# Reading a minibinder interface on esterase TesA

The surface that this binder covers on its target, esterase TesA, is mostly helical, with loops alongside, and mixes nonpolar side chains with polar and charged ones. The binder, an 89-residue minibinder, meets it with helix 2, helix 3 and the loop between them.

Target sequence: MKIVCVGDSLTYGYGVLGAECWVELVKNKLNIPIINKGVNGDTTAGMLSRSYIDVIKNNPTHVIIMGGTNDFIANRSLNMVRDNITELVKESLIYNISPIIGIEMPIDKILAERKWSADSDYDRINSLIEDYKEWILKFSADNNISCIDFHSCFKENLKIKTGKELYIDGLHPTAFGHQLMAECVYDILKP

Starting binder: MTREELEDLYREAMESGDIESLLEFLRTVVQEQQDENPGSEEVDRLARAYWRFSRFYYEHMDNGDNSEENREKLRELFEEFLDILEKLN

Predicted starting complex, target first:
């Protein structure tokens, strides 16, 4: 098994040490080759533009595709994001790579307004993330592909933990948040 | 880089057969635009134009199929990328 993770800052591991990133945690726990192709600030169009070099040329057995929150922050429509993710999935299947779609966690509005940007409509962005989650669940089921539900993972933990325990700035996970993400990925990938 | 310089790089790549070096360079151009203008709709359009260009090469021409029809289509996709790039500058 060889995995490529293509995504944005949530995959890159912005704000934590390399050893604390969920990608590295999963790589070490499963003792398998995993290549991190997260790029800070990337949109799904950006991911699509580099997918051949970052994913196909590395000849992985699996690709974990996670992106879309930056698109919504930049006021892109859900349709545009869905189209780009669909093309990433199609490309993977053509080259006999098993796609796995990551469902992004919600933004913590209060932290994001204070520590990231006061200028974004986080209620609207979170509503789009919810609609996108529903689409990913249906799309994955319809196409018999796997998904990793980081959204539900974070929502459940927020019932007993504070936003500051999971998020640095309302968008990017803490080291603890990355541990939770790694457990979600491990649960999907373990035999 | 000017449009003329990019056109020269394209012609050199087509003459040498080293399209992959051109693709790597254009990817850096897209990345620079993304870094300078994060979340820009025009940069997203550039990224998708690059993707259409690179996909066509890998699907139809990386196997050595240099038919006139394929060369014409590849050129068309390259021109679309350049048109968007000029609009950003």
């Amino acid at each position: 098994m060889k995995i490529v993770c293509v995504g944005d800052s949530l995959t890159y591991g912005y704000g934590v040490l390399g050893a604390e990133c969920w990608v590295e945690l999963v790589k070490n726990k499963l003792n398998i080759p995993i290549i991190n192709k997260g790029v800070n600030g990337d949109t799904t169009a950006g991911m699509l533009s580099r997918s051949y070099i970052d994913v196909i040329k590395n000849n992985p057995t699996h690709v974990i595709i996670m992106g879309g929150t930056n698109d919504f922050i930049a006021n892109r429509s859900l349709n545009m994001v869905r189209d780009n993710i669909t093309e990433l999935v199609k490309e993977s299947l053509i080259y006999n790579i098993s796609p796995i779609i990551g469902i992004e966690m919600p933004i913590d509005k209060i932290l994001a307004e204070r520590k990231w940007s006061a200028d974004s409509d986080y209620d609207r962005i979170n509503s789009l993330i919810e609609d996108y989650k529903e689409w990913i669940l249906k799309f994955s089921a319809d196409n018999n592909i796997s998904c990793i539900d980081f959204h539900s993972c974070f929502k459940e933990n927020l019932k007993i933990k504070t936003g500051k325990e999971l998020y640095i700035d309302g968008l990017h996970p803490t080291a603890f948040g990355h541990q939770l993400m790694a457990e979600c990925v491990y649960d999907i990938l373990k035999p | 880089m000017t449009r003329e310089e990019l056109e020269d790089l394209y012609r050199e790549a087509m003459e040498s057969g080293d399209i992959e070096s051109l693709l790597e360079f254009l990817r850096t151009v897209v990345q620079e635009q993304q870094d300078e203008n994060p979340g820009s709709e025009e940069v997203d359009r550039l990224a998708r134009a690059y993707w259409r260009f690179s996909r066509f090469y890998y699907e139809h021409m990386d196997n050595g199929d240099n038919s006139e029809e394929n060369r014409e289509k590849l050129r068309e996709l390259f021109e679309e990328f350049l048109d968007i790039l000029e609009k950003l500058n």

All structures and outcomes here are model predictions, so experiments might show something different. Each trial mutates the running best, initially the starting binder.

## Trial 1: Trp51→Gly

Problem: After Trp51→Gly, is the binder predicted to bind worse than the running best?

Solution: Yes, it is predicted to bind far worse. Trp51, in binder helix 3, rests against target Leu48 and Glu87. With glycine, the binder cannot be placed reliably on the target, suggesting that the large ring anchors it, though glycine may also weaken the helix. Trp51 stays.

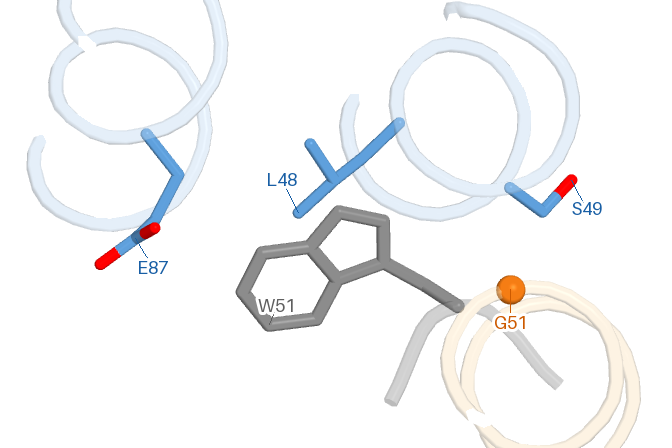
Binder Trp51→Gly, with the old side chain in gray, the new residue in orange, and target Leu48, Ser49 and Glu87 in blue. These views use one predicted model apiece and draw its polar contacts as dashes; the text goes by what most predictions agree on, which may be fewer bonds.

## Trial 2: Arg27→Ile

Problem: Is predicted binding enhanced by Arg27→Ile?

Solution: Yes, predicted binding is greatly enhanced. In binder helix 2, arginine lies against target Arg50 and forms a salt bridge with Asp54; isoleucine instead meets target Ser49 and Ile53. Nonpolar packing, without a positive charge beside Arg50, probably outweighs the lost bridge. This becomes the running best.

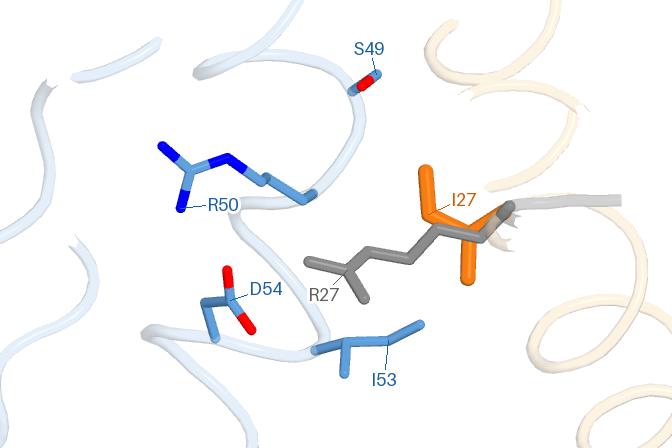
Binder Arg27→Ile with target Ser49, Arg50, Ile53 and Asp54.

## Trial 3: Arg48→Leu/Arg55→Lys

Problem: What would you expect if Arg48→Leu/Arg55→Lys were applied to the binder?

Solution: Expect stronger binding, probably. In helix 3, position 48 trades a hydrogen bond to target Asn84 for packing against Ala45, whose methyl group suits leucine. Position 55 goes from grazing target Glu87 to grazing Tyr52 and Glu91. Neither mutation can be credited alone, and both are carried forward.

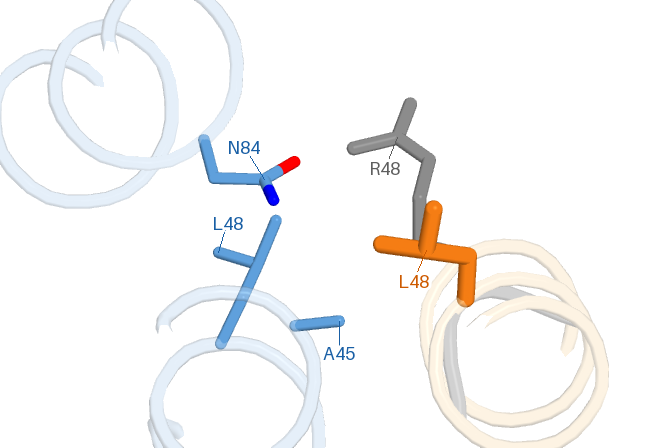
Binder Arg48→Leu with target Ala45, Leu48 and Asn84.

## Trial 4: Trp51→Ala/Tyr58→Ala

Problem: Does Trp51→Ala/Tyr58→Ala give worse predicted binding than the running best?

Solution: Yes, far worse in the prediction. Binder Trp51 now contacts target Leu48, Glu87 and Glu91, hydrogen-bonding to the last, whereas alanine reaches only Leu48 and Ser49. Binder Ala58, also in helix 3, keeps tyrosine's contact with target Tyr52 and adds a backbone hydrogen bond to Tyr95. New helix 2 contacts with target Tyr52 and Arg50 do not compensate, and the pair is dropped.

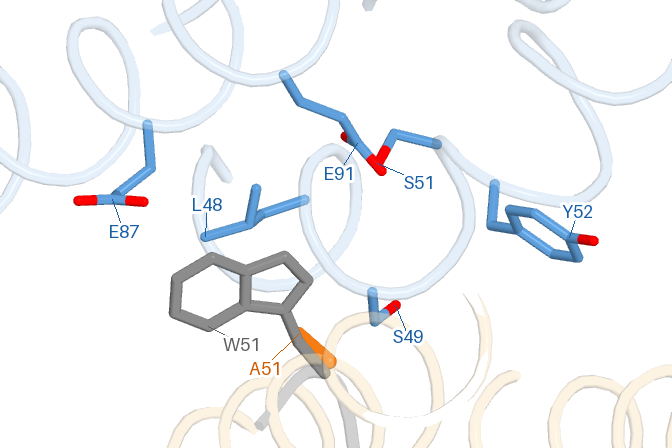
Binder Trp51→Ala with target Leu48, Ser49, Ser51, Tyr52, Glu87 and Glu91.

## Trial 5: Glu20→Asp/Trp51→Ala

Problem: Is modelled binding enhanced by Glu20→Asp/Trp51→Ala?

Solution: No, modelled binding is diminished. Aspartate in helix 2 preserves the salt bridge to target Lys57, but alanine holds only target Leu48, giving up Glu87 and Glu91. The missing ring is the likelier cause, though it is not isolated here. Neither mutation is kept.

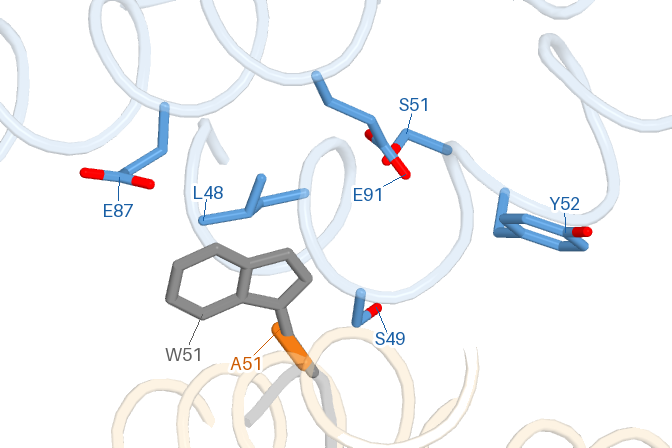
Binder Trp51→Ala beside target Leu48, Ser49, Ser51, Tyr52, Glu87 and Glu91.

## Trial 6: Glu59→Tyr

Problem: What would you expect from Glu59→Tyr?

Solution: Expect weaker binding, most likely. The helix 3 glutamate only brushes target Tyr52, Ile94 and Tyr95, while tyrosine settles against the latter two. Binder Ile27 also gains contact with target Arg50, and binder Lys55 a salt bridge to target Glu87. These gains do not explain the decline. Glu59 stays.

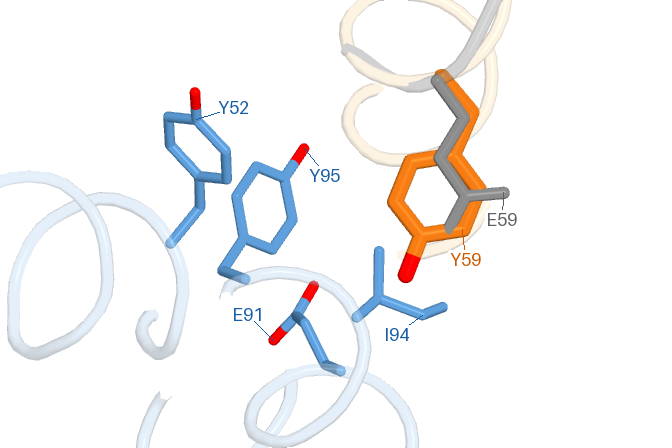
Binder Glu59→Tyr with target Tyr52, Glu91, Ile94 and Tyr95.

## Trial 7: Lys55→Gln

Problem: After Lys55→Gln, is the binder predicted to bind worse?

Solution: Yes, it is predicted to bind much worse. Lysine lightly touches target Tyr52 and Glu91; glutamine makes no lasting contact, and binder Trp51 loses its hydrogen bond to Glu91. A positive charge may help hold that glutamate where the tryptophan can reach it. Lys55 stays.

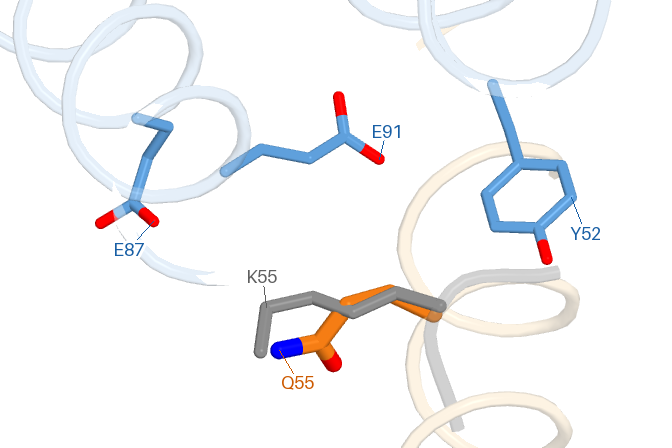
Binder Lys55→Gln with target Tyr52, Glu87 and Glu91.

## Trial 8: Trp51→Ala/Lys73→Glu

Problem: Does Trp51→Ala/Lys73→Glu enhance computed binding?

Solution: No, computed binding is sharply diminished. Alanine again retains target Leu48 but loses Glu87 and Glu91. Binder position 73, in helix 4, has no stable target contact in either form. That points to the lost tryptophan, although the charge reversal could act indirectly. Both are discarded.

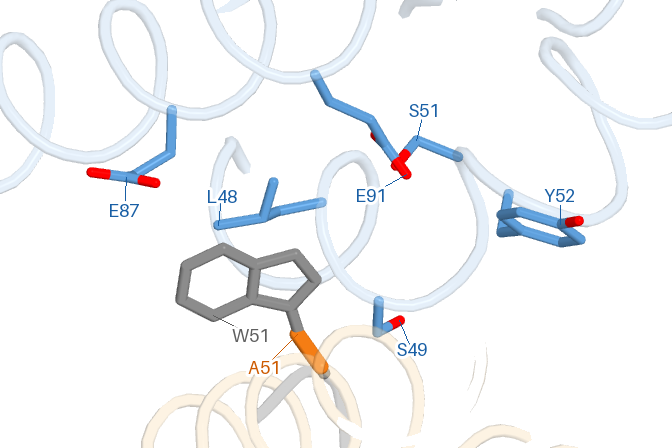
Binder Trp51→Ala near target Leu48, Ser49, Ser51, Tyr52, Glu87 and Glu91.

## Trial 9: Tyr58→Gly

Problem: What would you expect if the binder carried Tyr58→Gly?

Solution: Expect roughly unchanged binding. Packing against target Tyr52 gives way to a backbone hydrogen bond with Tyr95. Binder Leu23, Ile27 and Lys55 pick up packing with target Tyr52, Arg50 and Glu91 respectively, while binder Asp44 loses its packing with target Thr43. These shifts may offset the missing ring. The running best stands.

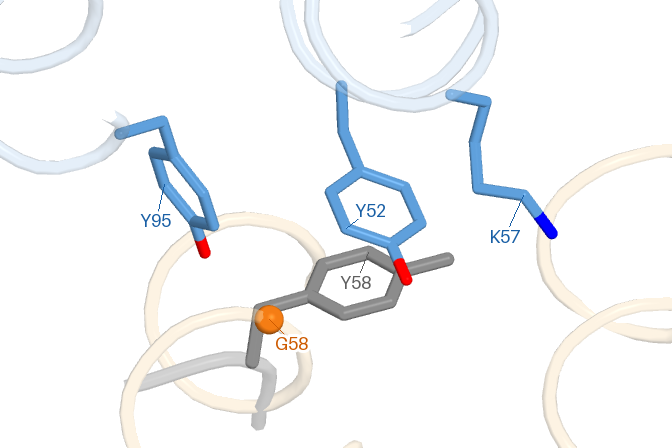
Binder Tyr58→Gly with target Tyr52, Lys57 and Tyr95.

## Trial 10: Leu6→Ile

Problem: With Leu6→Ile, is predicted binding worse than that of the running best?

Solution: No, it is predicted to be about the same. Neither side chain engages the target from binder helix 1, so this conservative swap plausibly leaves the interface alone. It is not kept.

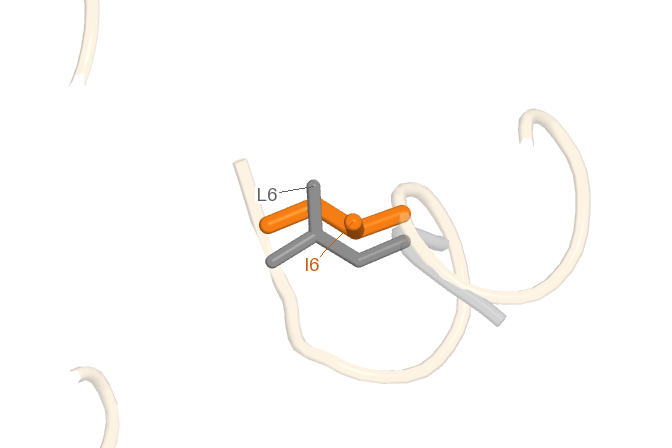
Binder Leu6→Ile, with no target residue near enough to draw.

## Trial 11: Tyr50→Leu

Problem: Is predicted binding enhanced by Tyr50→Leu?

Solution: Yes, predicted binding is enhanced. Both side chains sit against target Ser49 from helix 3. Elsewhere, binder Glu20, Leu23 and Glu24 gain packing against target Ile53, while binder Ile27 and Asp44 lose theirs against target Ser49 and Thr43. Removing the ring may let helix 2 settle around Ile53. This becomes the running best.

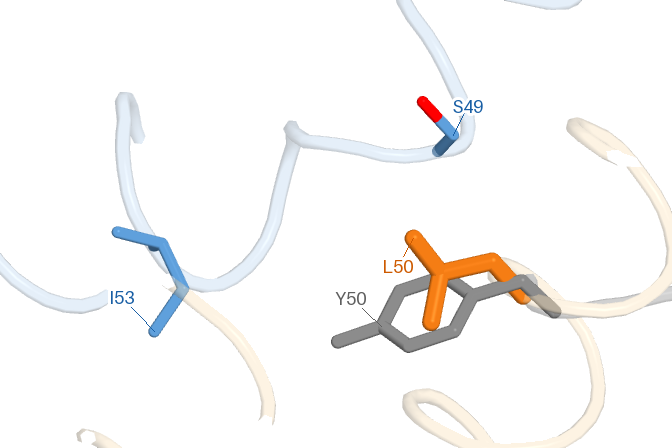
Binder Tyr50→Leu with target Ser49 and Ile53.

## Trial 12: Ser54→Leu

Problem: What would you expect from applying Ser54→Leu?

Solution: Expect weaker binding, probably. Serine and leucine both meet target Tyr52 from helix 3, but binder Glu20 loses its contact with target Ile53. The extra bulk may nudge the binder out of its close fit. Ser54 stays.

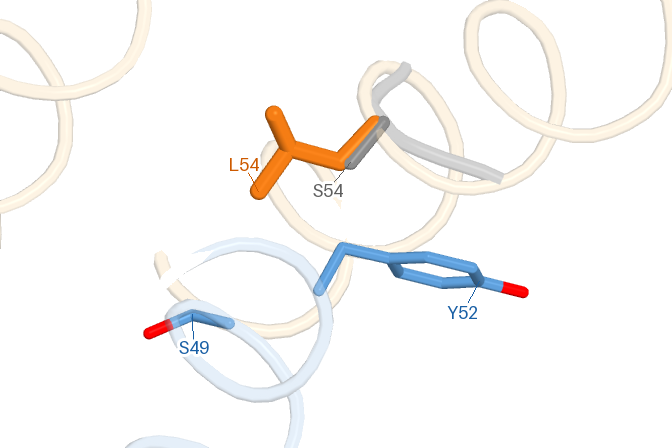
Binder Ser54→Leu with target Ser49 and Tyr52.

## Trial 13: Leu50→Val

Problem: After Leu50→Val, is the binder modelled as binding worse?

Solution: No, modelled binding is about the same. Valine keeps the contact with target Ser49, which binder Ile27 also regains. A smaller aliphatic side chain seems to serve equally well. The running best retains Leu50.

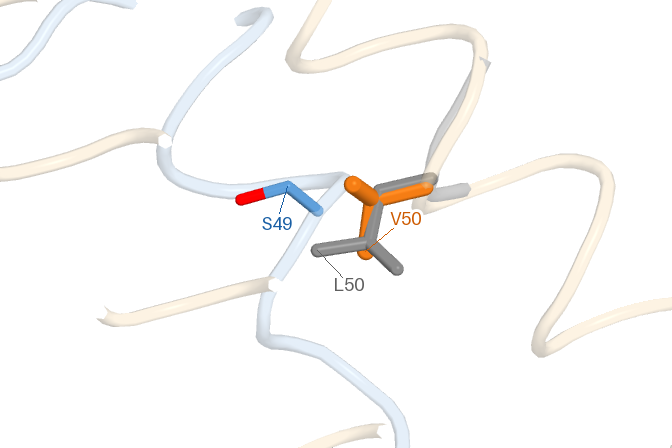
Binder Leu50→Val with target Ser49.

## Trial 14: Glu20→Asp

Problem: Is computed binding enhanced by Glu20→Asp alone?

Solution: No, computed binding is essentially unaltered. The shorter acid still touches target Ile53 and pairs with Lys57, and binder Glu59 adds a hydrogen bond to target Tyr52. This supports attributing the decline in trial 5 to Trp51→Ala. Glu20 stays.

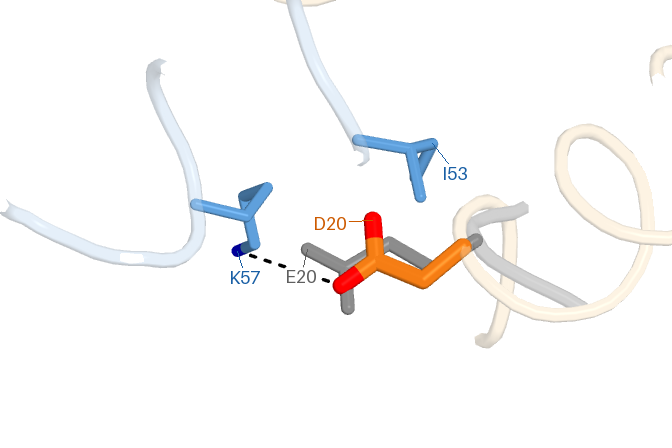
Binder Glu20→Asp with target Ile53 and Lys57.

## Trial 15: Ser40→Thr

Problem: What would you expect if Ser40→Thr were introduced?

Solution: Expect little change in binding. This binder loop residue makes a backbone hydrogen bond to target Arg76 either way, so an added side-chain methyl group probably matters little. Ser40 stays.

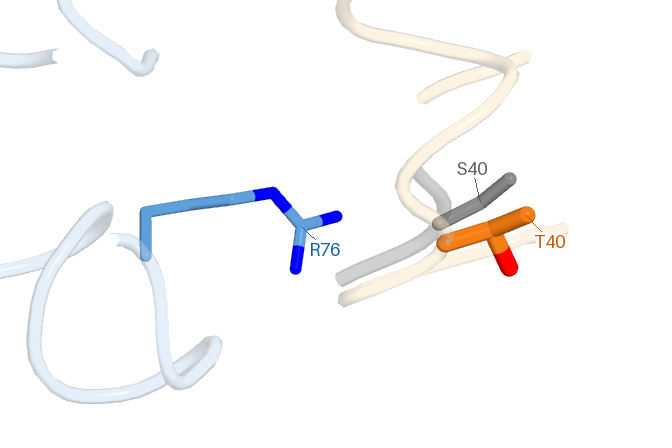
Binder Ser40→Thr with target Arg76.

## Trial 16: Leu50→Phe

Problem: Does Leu50→Phe make predicted binding worse?

Solution: Yes, it is predicted to be worse. Phenylalanine still meets target Ser49, but binder Glu20 and Leu23 lose target Ile53, and binder Ser54 loses target Tyr52. Like tyrosine, it seems to hinder packing that leucine and valine allow. Leu50 stays.

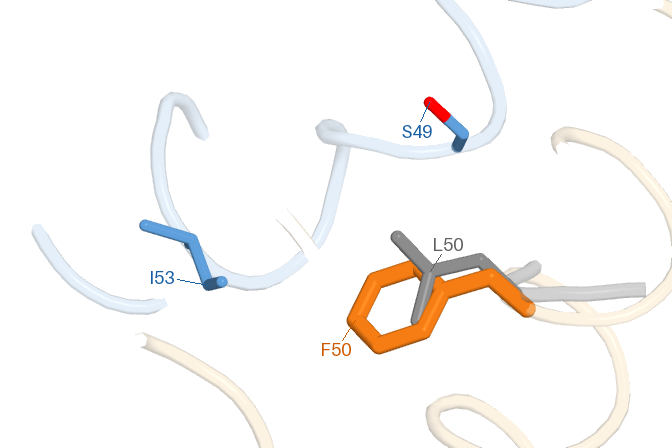
Binder Leu50→Phe with target Ser49 and Ile53.

## Trial 17: Ile27→Phe/Tyr58→Ile

Problem: Is predicted binding enhanced by Ile27→Phe/Tyr58→Ile?

Solution: No, predicted binding is greatly diminished. Binder position 27 keeps target Arg50 but loses Ile53. Position 58 still meets target Tyr52, though binder Ser54 no longer does. Since position 58 tolerates glycine in trial 9, phenylalanine is the likelier cause, but the effects are not separated. Neither is kept.

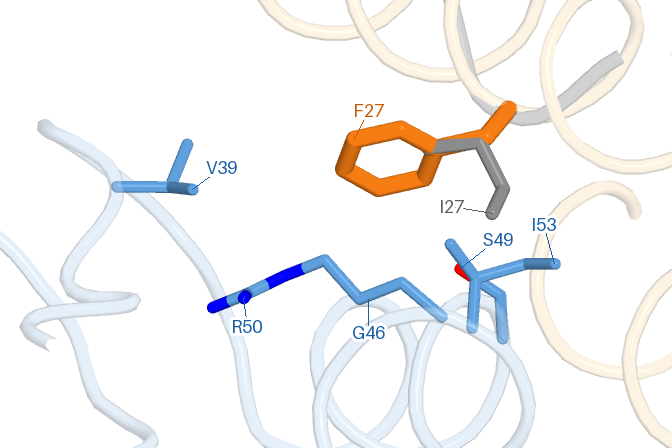
Binder Ile27→Phe with target Val39, Gly46, Ser49, Arg50 and Ile53.

## The overall best: Arg27→Ile/Arg48→Leu/Tyr50→Leu/Arg55→Lys

The design from trial 11 is predicted to bind far better than the starting binder, and its interface is modelled with confidence.

Final binder: MTREELEDLYREAMESGDIESLLEFLITVVQEQQDENPGSEEVDRLALALWRFSKFYYEHMDNGDNSEENREKLRELFEEFLDILEKLN

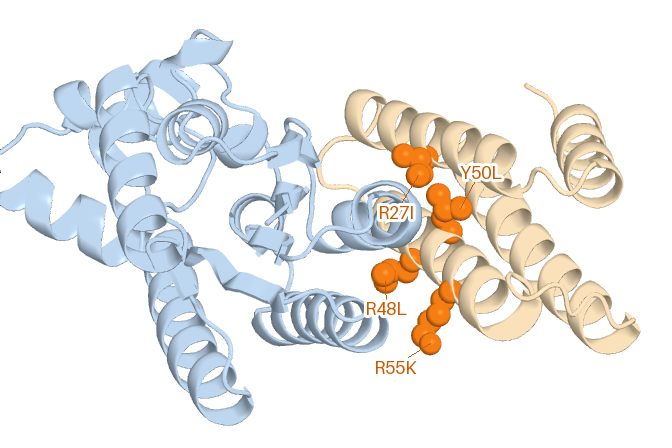
The whole final complex, with the target in pale blue, the binder in pale orange, and side chains that differ from the start as orange spheres.

## What TesA wants from a binder

In helix 3, the predictions favor tryptophan at binder position 51, lying against target Leu48 and Glu87 and hydrogen-bonding to Glu91, with lysine at 55 apparently supporting that bond. Leucine at 48, against target Ala45, is favored together with that lysine but is untested alone. Position 50 does best with leucine or valine, and position 54 with serine rather than leucine.

In helix 2, they favor isoleucine at 27 and close packing around target Ile53, while either acid at binder position 20 pairs with target Lys57. Binder Asp44 and the preceding loop hold target Arg76, though no trial tests removing those contacts.

The predictions argue against shrinking binder Trp51, replacing Lys55 with glutamine, placing an aromatic ring at 50 or tyrosine at 59, and using arginine, or probably phenylalanine, at 27.